Student: What is the target, and where does the antibody sit on it?

Tutor: It is a DUF4258 domain-containing protein from Nostocales. The site spans a helix and neighbouring strands, mixing hydrophobic and acidic side chains. All structures and binding effects here come from computation, with nothing measured at the bench.

Student: The target sequence is MFYRRIAQKDVKTVISYGEVIEENPDDTPYPSYLILDFIEGKPIHVVFSYDEATDIGYVVTAYIPDTNIWLDGFTARRQR

The starting antibody Fv is VH: EVQLVESGGGLVQPGGSLRLSCAASGFNLSIYYMHWVRQAPGKGLEWVASIRDIFGLKYYADSVKGRFTISADTSKNTAYLQMNSLRAEDTAVYYCARLQIYQGDYWGQGTLVTVSS VL: DIQMTQSPSSLSASVGDRVTITCRASQRVYNDWNVAWYQQKPGKAPKLLIYSATTLQSGVPSRFSGSRSGTDFTLTISSLQPEDFATYYCQQHDRSGTVTFGQGTKVEIK

Co-folded model of the target and the binder:
Amino acid sequence: MFYRRIAQKDVKTVISYGEVIEENPDDTPYPSYLILDFIEGKPIHVVFSYDEATDIGYVVTAYIPDTNIWLDGFTARRQR
Amino acid sequence: EVQLVESGGGLVQPGGSLRLSCAASGFNLSIYYMHWVRQAPGKGLEWVASIRDIFGLKYYADSVKGRFTISADTSKNTAYLQMNSLRAEDTAVYYCARLQIYQGDYWGQGTLVTVSS
Amino acid sequence: DIQMTQSPSSLSASVGDRVTITCRASQRVYNDWNVAWYQQKPGKAPKLLIYSATTLQSGVPSRFSGSRSGTDFTLTISSLQPEDFATYYCQQHDRSGTVTFGQGTKVEIK
Repeated sequence: MFYRRIAQKDVKTVISYGEVIEENPDDTPYPSYLILDFIEGKPIHVVFSYDEATDIGYVVTAYIPDTNIWLDGFTARRQR
Repeated sequence: EVQLVESGGGLVQPGGSLRLSCAASGFNLSIYYMHWVRQAPGKGLEWVASIRDIFGLKYYADSVKGRFTISADTSKNTAYLQMNSLRAEDTAVYYCARLQIYQGDYWGQGTLVTVSS
Repeated sequence: DIQMTQSPSSLSASVGDRVTITCRASQRVYNDWNVAWYQQKPGKAPKLLIYSATTLQSGVPSRFSGSRSGTDFTLTISSLQPEDFATYYCQQHDRSGTVTFGQGTKVEIK
């Protein structure tokens, strides 16, 4: 699993300093956010779910974005 | 549509206090880094403070540390800049901004703070 | 903390000229890409032109471009237009969420 090969410290860094590039306000059980940053030049995506009522965030997944799916810069997907 | 609206600027005497507000719409303010940037008359842009409220992260320029406090109220989707011990050199237009590295940013129209006797 | 030294402080050029503005970072910026360029006209908020050092903001004319070589960052206007009269700023984000602007470059068109 690609997200299993990303250190927890790097996931925390991406969440803290990275950018929200997508919001999914209708996700259940909580709104989710796709966050991008580059750690040592490597792109990392983290999907972060946030429960505003309890102020608790959850890492749903973390991965290195696939260049076959994502355009350069890794903020937008390739068109079909 | 993302929008940022600053308010709370005005005329204040040196040593006084003022609180600026930045009301956000179209996004959840607490998830993003939000910034205050100021521009003194005829001068360049100067970053003042940043907050990422969800993680309690706050950063200040050296020129304002100990005098200014950035905060946010998630229930109002609003960021604040509490400015204490104001000095003449704090006179500026204050912008609220959502600055991003890998995507575009958003700026308010600014609010003027004048510190004068 | 990182200083952004912008040059020149001002310049005058004719319509159609190629204009180059540079910023030098005092040390490597976070992930080598965290530089933006802004245009500001009097009485208005800054307008983003370039982010991630080289990426053109949507709606910005293609005559604007950004480049990087080491700690040197460059904004180029390939063919200056009358509406390009403005002050230009470079900007970097630090990893900790802090931000630094260059001193600005005033561009006058003659």

How do we name residues?

Tutor: Numbering is sequential along each chain. Binder residues carry HC or LC, for heavy or light chain; the rest are the target's. Each trial is built on and compared with the reference, the best design so far.

Student: Trial 1 makes HC R52S and HC Q100K. What happens?

Tutor: HC R52, in CDR-H2, hydrogen-bonds to the backbone of I15, S16 and G18, while HC Q100, in CDR-H3, rests against E19. Computed binding goes down sharply. The lysine still touches E19, but the serine makes no lasting contact. It is probably too short to reach that backbone, though either mutation could contribute.

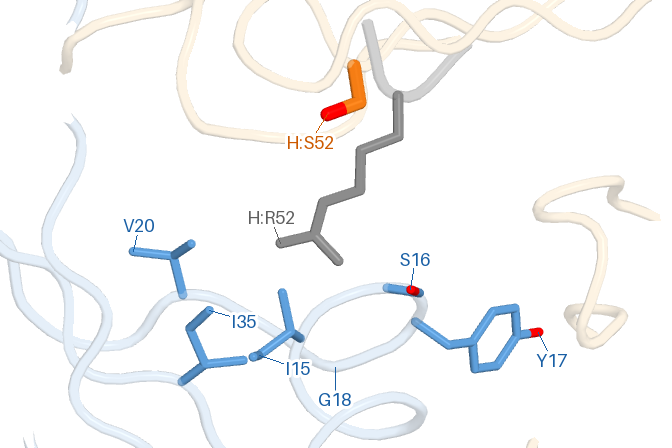
HC R52S is shown with the old side chain gray, the new one orange and target residues, including I15, S16 and G18, blue. These views use one predicted model apiece and draw its polar contacts as dashes; the description keeps to bonds found in a majority of the models.

Student: What about HC Y32L with LC N31S in trial 2?

Tutor: HC Y32, in CDR-H1, lies against V20 and hydrogen-bonds to E23; LC N31, in CDR-L1, touches F38. The pair is predicted to impair binding. Both replacements keep their packing partners, but leucine has no hydroxyl for E23. That may be the cost, despite a new salt bridge from HC R98 to E23.

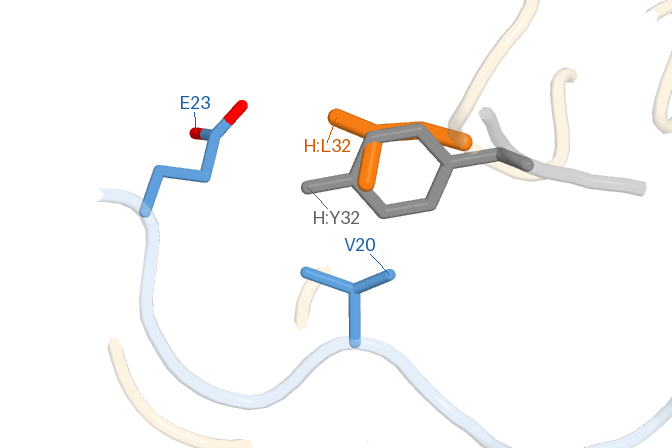
HC Y32L is shown beside target V20 and E23.

Student: Trial 3 is HC Y102F alone.

Tutor: This CDR-H3 tyrosine sits against E19, L36 and F38, and its backbone hydrogen-bonds to E19. The modelled interface improves, making this the reference. Phenylalanine keeps those contacts. Hydrogen bonds appear from HC Q103 to E19 and from the HC N28 backbone to E23, while HC R52 loses its bond to I15. The greasy L36 and F38 patch plausibly prefers a ring without a hydroxyl.

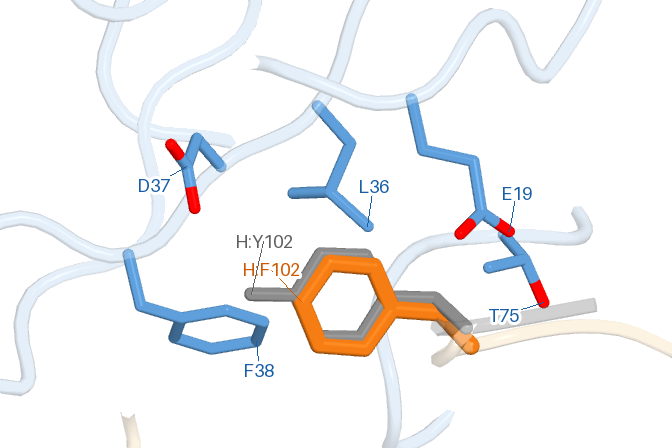
HC Y102F is shown with target E19, L36 and F38.

Student: And trial 4, HC N28I with HC R52V?

Tutor: HC N28, in CDR-H1, hydrogen-bonds to E23 and target Y33, and HC R52 to the backbone of S16 and G18. Predicted affinity decreases greatly. Isoleucine only grazes its neighbours, and valine has no stable contact. Neither side chain can hydrogen-bond, so both may share the blame.

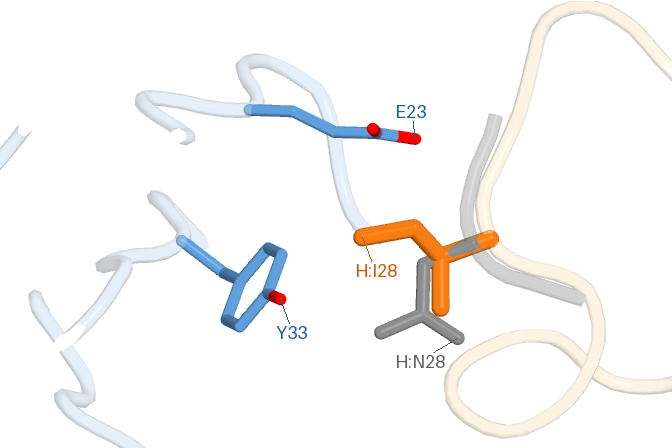
HC N28I is shown near target E23 and Y33.

Student: Trial 5 combines HC F27N and HC F102M.

Tutor: HC F27, in CDR-H1, just brushes E23; HC F102 covers E19, L36 and F38. This is expected to hurt. Both new residues keep the same partners, but hydrogen bonds from HC N28 to E23 and LC R95 to F38 disappear. Flexible methionine may fit less snugly than a ring, although its effect is not isolated.

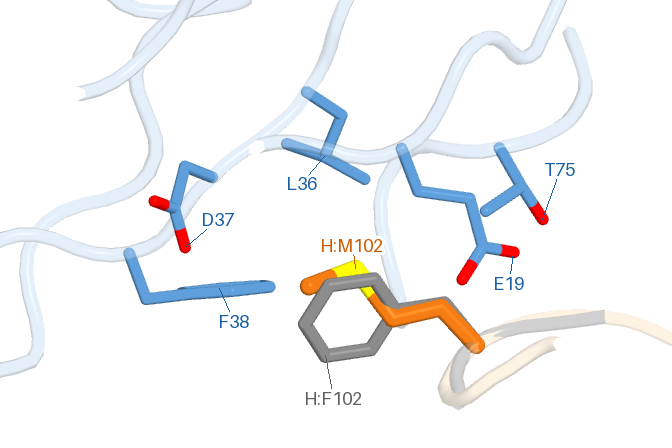
HC F102M is shown with target E19, L36 and F38.

Student: How do LC R95P and LC S96Y fare in trial 6?

Tutor: In CDR-L3, LC R95 touches T13 and Y17, forms a salt bridge with D37 and hydrogen-bonds to the F38 backbone. LC S96 has no steady partner. Computed binding goes up, and both mutations join the reference. Proline and tyrosine each lie against Y17. Covering that ring seems to outweigh the arginine's lost polar contacts, but the credit belongs to the pair.

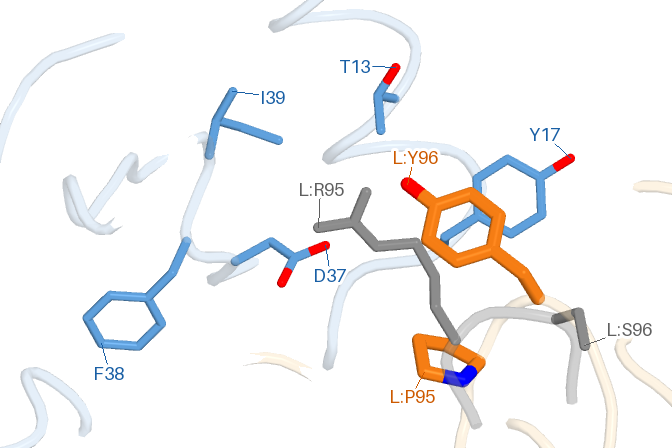
LC R95P and LC S96Y are shown with target T13, Y17, D37 and F38.

Student: Trial 7 brings HC F55Y and LC N31Y.

Tutor: HC F55, in CDR-H2, nestles against I15, S16 and F48; LC N31 now only skims D37 and F38. The modelled interface deteriorates severely. The antibody cannot be placed reliably, so there are no new contacts to read. A buried hydroxyl at HC 55 or crowding at LC 31 are only guesses.

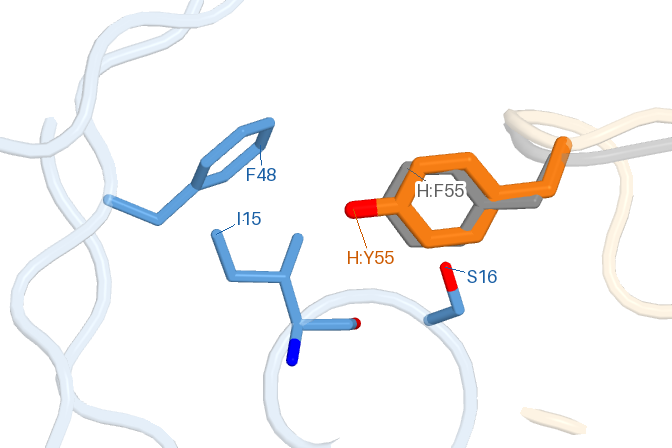
HC F55Y is laid onto the earlier design's pose beside target I15, S16 and F48.

Student: What of HC L57I and HC Y59L in trial 8?

Tutor: Both are in CDR-H2, where HC L57 rests on Y17 and HC Y59 hardly reaches it. Predicted binding is about the same, so the reference stays. Isoleucine keeps the Y17 contact, and the marginal one lost at HC 59 apparently matters little.

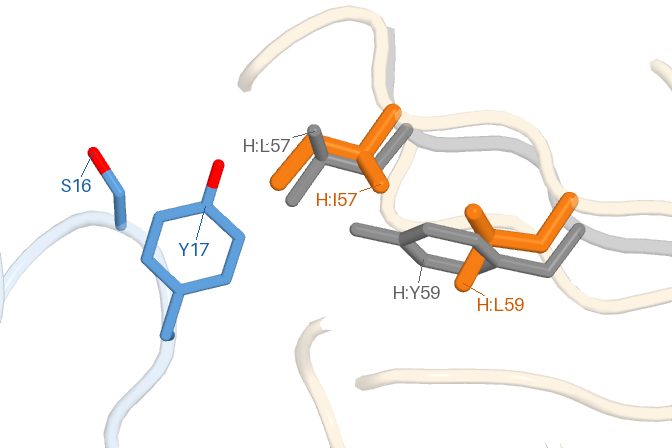
HC L57I and HC Y59L are shown near target S16 and Y17.

Student: Trial 9 pairs HC F27N with HC I101N.

Tutor: HC F27 brushes E23, and HC I101, in CDR-H3, hydrogen-bonds to E19 through its backbone. Computed binding goes down steeply. HC N27 gains a hydrogen bond to E23 and HC N101 keeps the backbone bond, but HC F102 leaves L36 and HC I31 leaves V20. The lost hydrophobic packing may outweigh the polar gains.

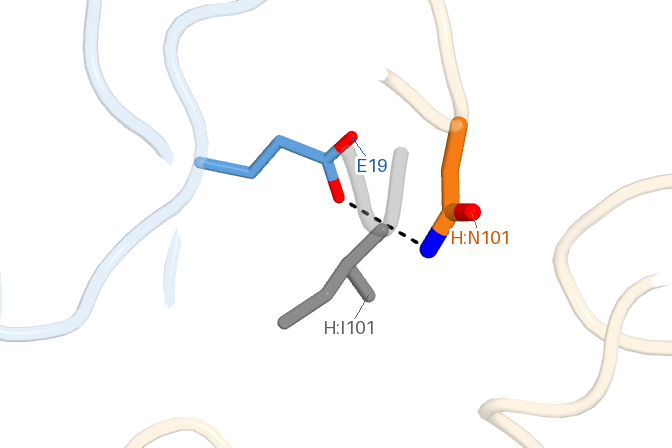
HC I101N is shown by target E19, with the old binder laid onto the new pose.

Student: And HC I101K by itself, in trial 10?

Tutor: Again the isoleucine's contact is its backbone bond to E19. The mutation is predicted to impair binding greatly. Lysine keeps that bond and adds a salt bridge to E19, while HC N28 loses its bond to target Y33. These contacts don't explain so large a drop; perhaps isoleucine supports the loop's shape.

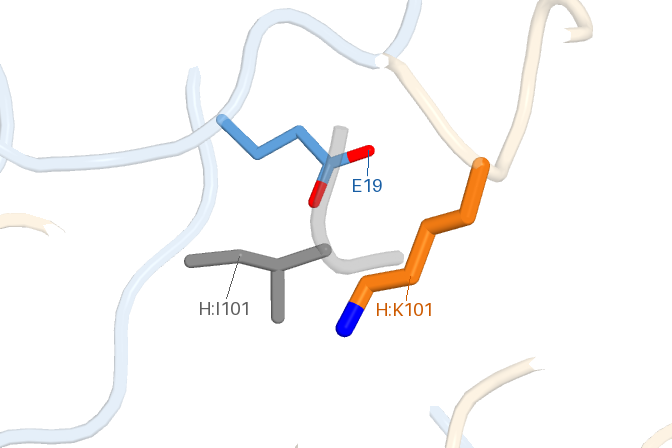
HC I101K is shown by target E19, with the old binder laid onto the new pose.

Student: Trial 11 makes HC N28T and LC N34S.

Tutor: HC N28 hydrogen-bonds to target Y33, while LC N34, in CDR-L1, has no regular contact. Predicted affinity increases, and both are carried forward. Threonine hydrogen-bonds to E23 through backbone and side chain; the serine stays off the target. A hydroxyl suits that carboxylate, though an indirect effect of LC N34S remains possible.

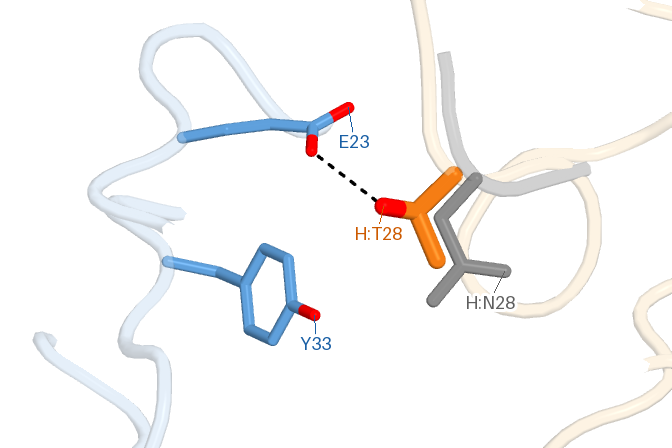
HC N28T is shown near target E23 and Y33.

Student: What does LC Y96V do in trial 12?

Tutor: LC Y96 lies against Y17. With valine, the modelled interface deteriorates. The contact persists, but a small branched side chain presumably covers less of Y17 than a ring does.

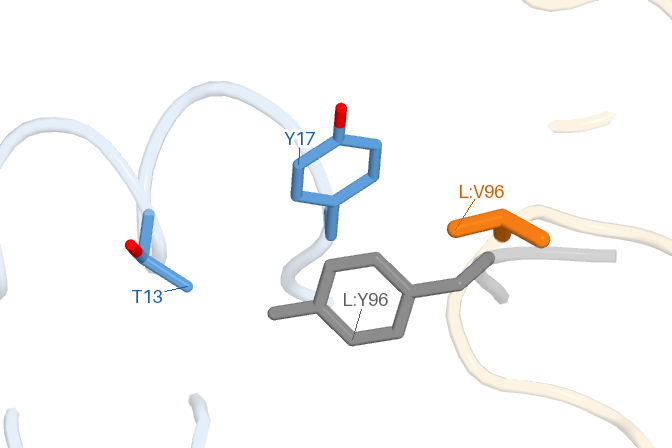
LC Y96V is shown with target T13 and Y17.

Student: Trial 13 combines HC F55I and LC Y96N.

Tutor: HC F55 meets I15, S16 and F48, and LC Y96 meets Y17. Computed binding goes down. Isoleucine reaches only S16, and asparagine trades packing on Y17 for a hydrogen bond. Losing aromatic surface at either position could account for it.

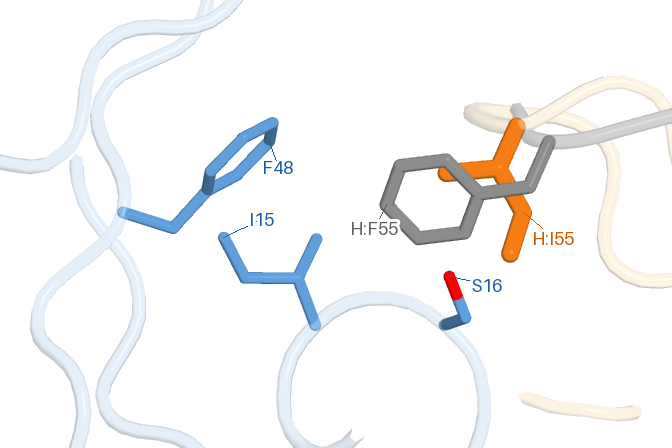
HC F55I is shown with target I15, S16 and F48.

Student: How about HC F102R with LC P95F in trial 14?

Tutor: HC F102 sits on E19, L36 and F38, and LC P95 on Y17. These mutations are expected to hurt badly. The pose shifts: arginine moves to E22, T75 and A76, forming a salt bridge with E22 but approaching the like-charged R77. LC F95 only grazes Y17 and D37, and HC T28 loses E23. A charge probably suits the hydrophobic patch poorly, though LC P95F may contribute.

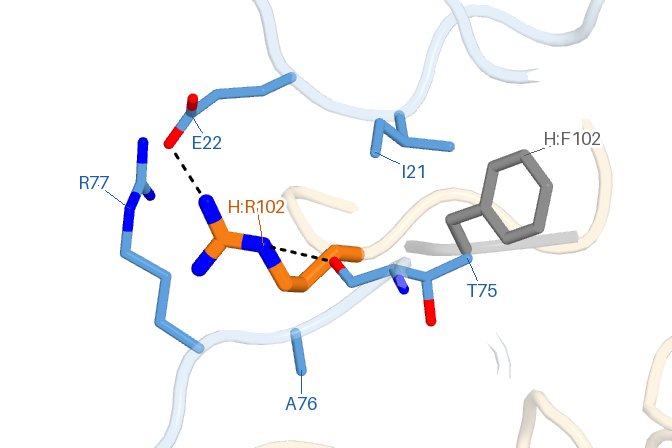
HC F102R is shown near target E22, T75, A76 and R77, with the old binder laid onto the new pose.

Student: Trial 15 makes HC F102K and LC Y96F.

Tutor: HC F102 again starts on E19, L36 and F38, and LC Y96 on Y17. Predicted affinity decreases drastically, and no trustworthy pose emerges. Charge at HC 102 is the likelier culprit, since the other mutation keeps its ring, but the two are not separated.

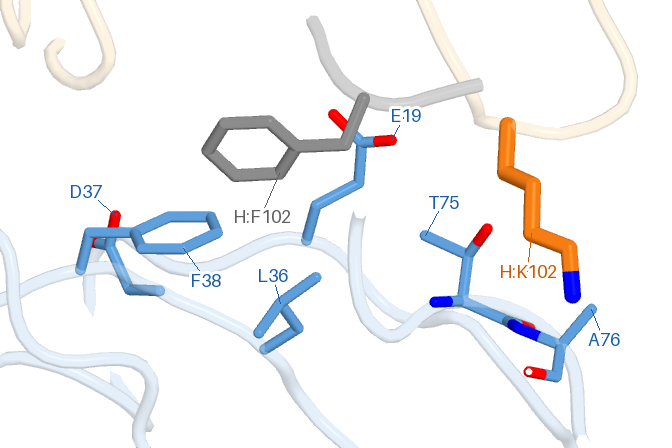
HC F102K is laid onto the earlier design's pose beside target E19, L36 and F38.

Student: Which design is best overall?

Tutor: The reference from trial 11, carrying HC N28T, HC Y102F, LC N34S, LC R95P and LC S96Y. Its modelled interface improves greatly over the start and is predicted with confidence.

Its sequence is VH: EVQLVESGGGLVQPGGSLRLSCAASGFTLSIYYMHWVRQAPGKGLEWVASIRDIFGLKYYADSVKGRFTISADTSKNTAYLQMNSLRAEDTAVYYCARLQIFQGDYWGQGTLVTVSS VL: DIQMTQSPSSLSASVGDRVTITCRASQRVYNDWSVAWYQQKPGKAPKLLIYSATTLQSGVPSRFSGSRSGTDFTLTISSLQPEDFATYYCQQHDPYGTVTFGQGTKVEIK

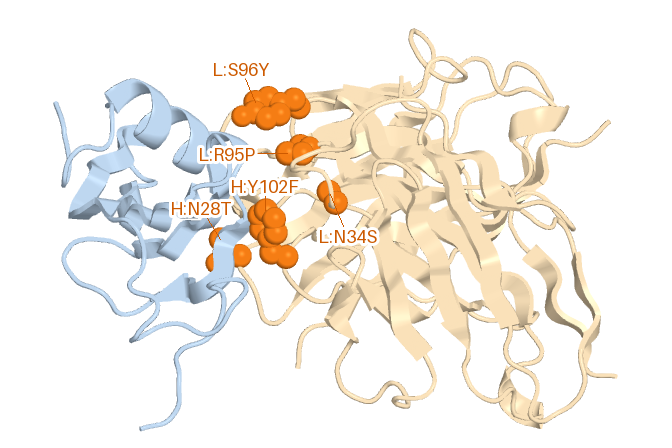
The whole final complex is shown with the target pale blue, the binder pale orange and side chains that differ from the start as orange spheres.

Student: So what does this target want from a binder?

Tutor: The predictions favor rings on its hydrophobic patches: phenylalanine at HC 102 against L36 and F38, phenylalanine at HC 55 against I15 and F48, and tyrosine at LC 96, beside LC P95, against Y17. They also favor well-placed hydrogen bonds: HC R52 to the S16 and G18 backbone, the hydroxyls of HC T28 and HC Y32 to E23, and the CDR-H3 backbone to E19, with isoleucine kept at HC 101. Single mutations support the choices at HC 101, HC 102 and LC 96; the rest are inferred from pairs.

The predictions argue against shortening HC R52, giving up those rings, or putting positive charge at HC 101 or HC 102, even with acidic target residues close by.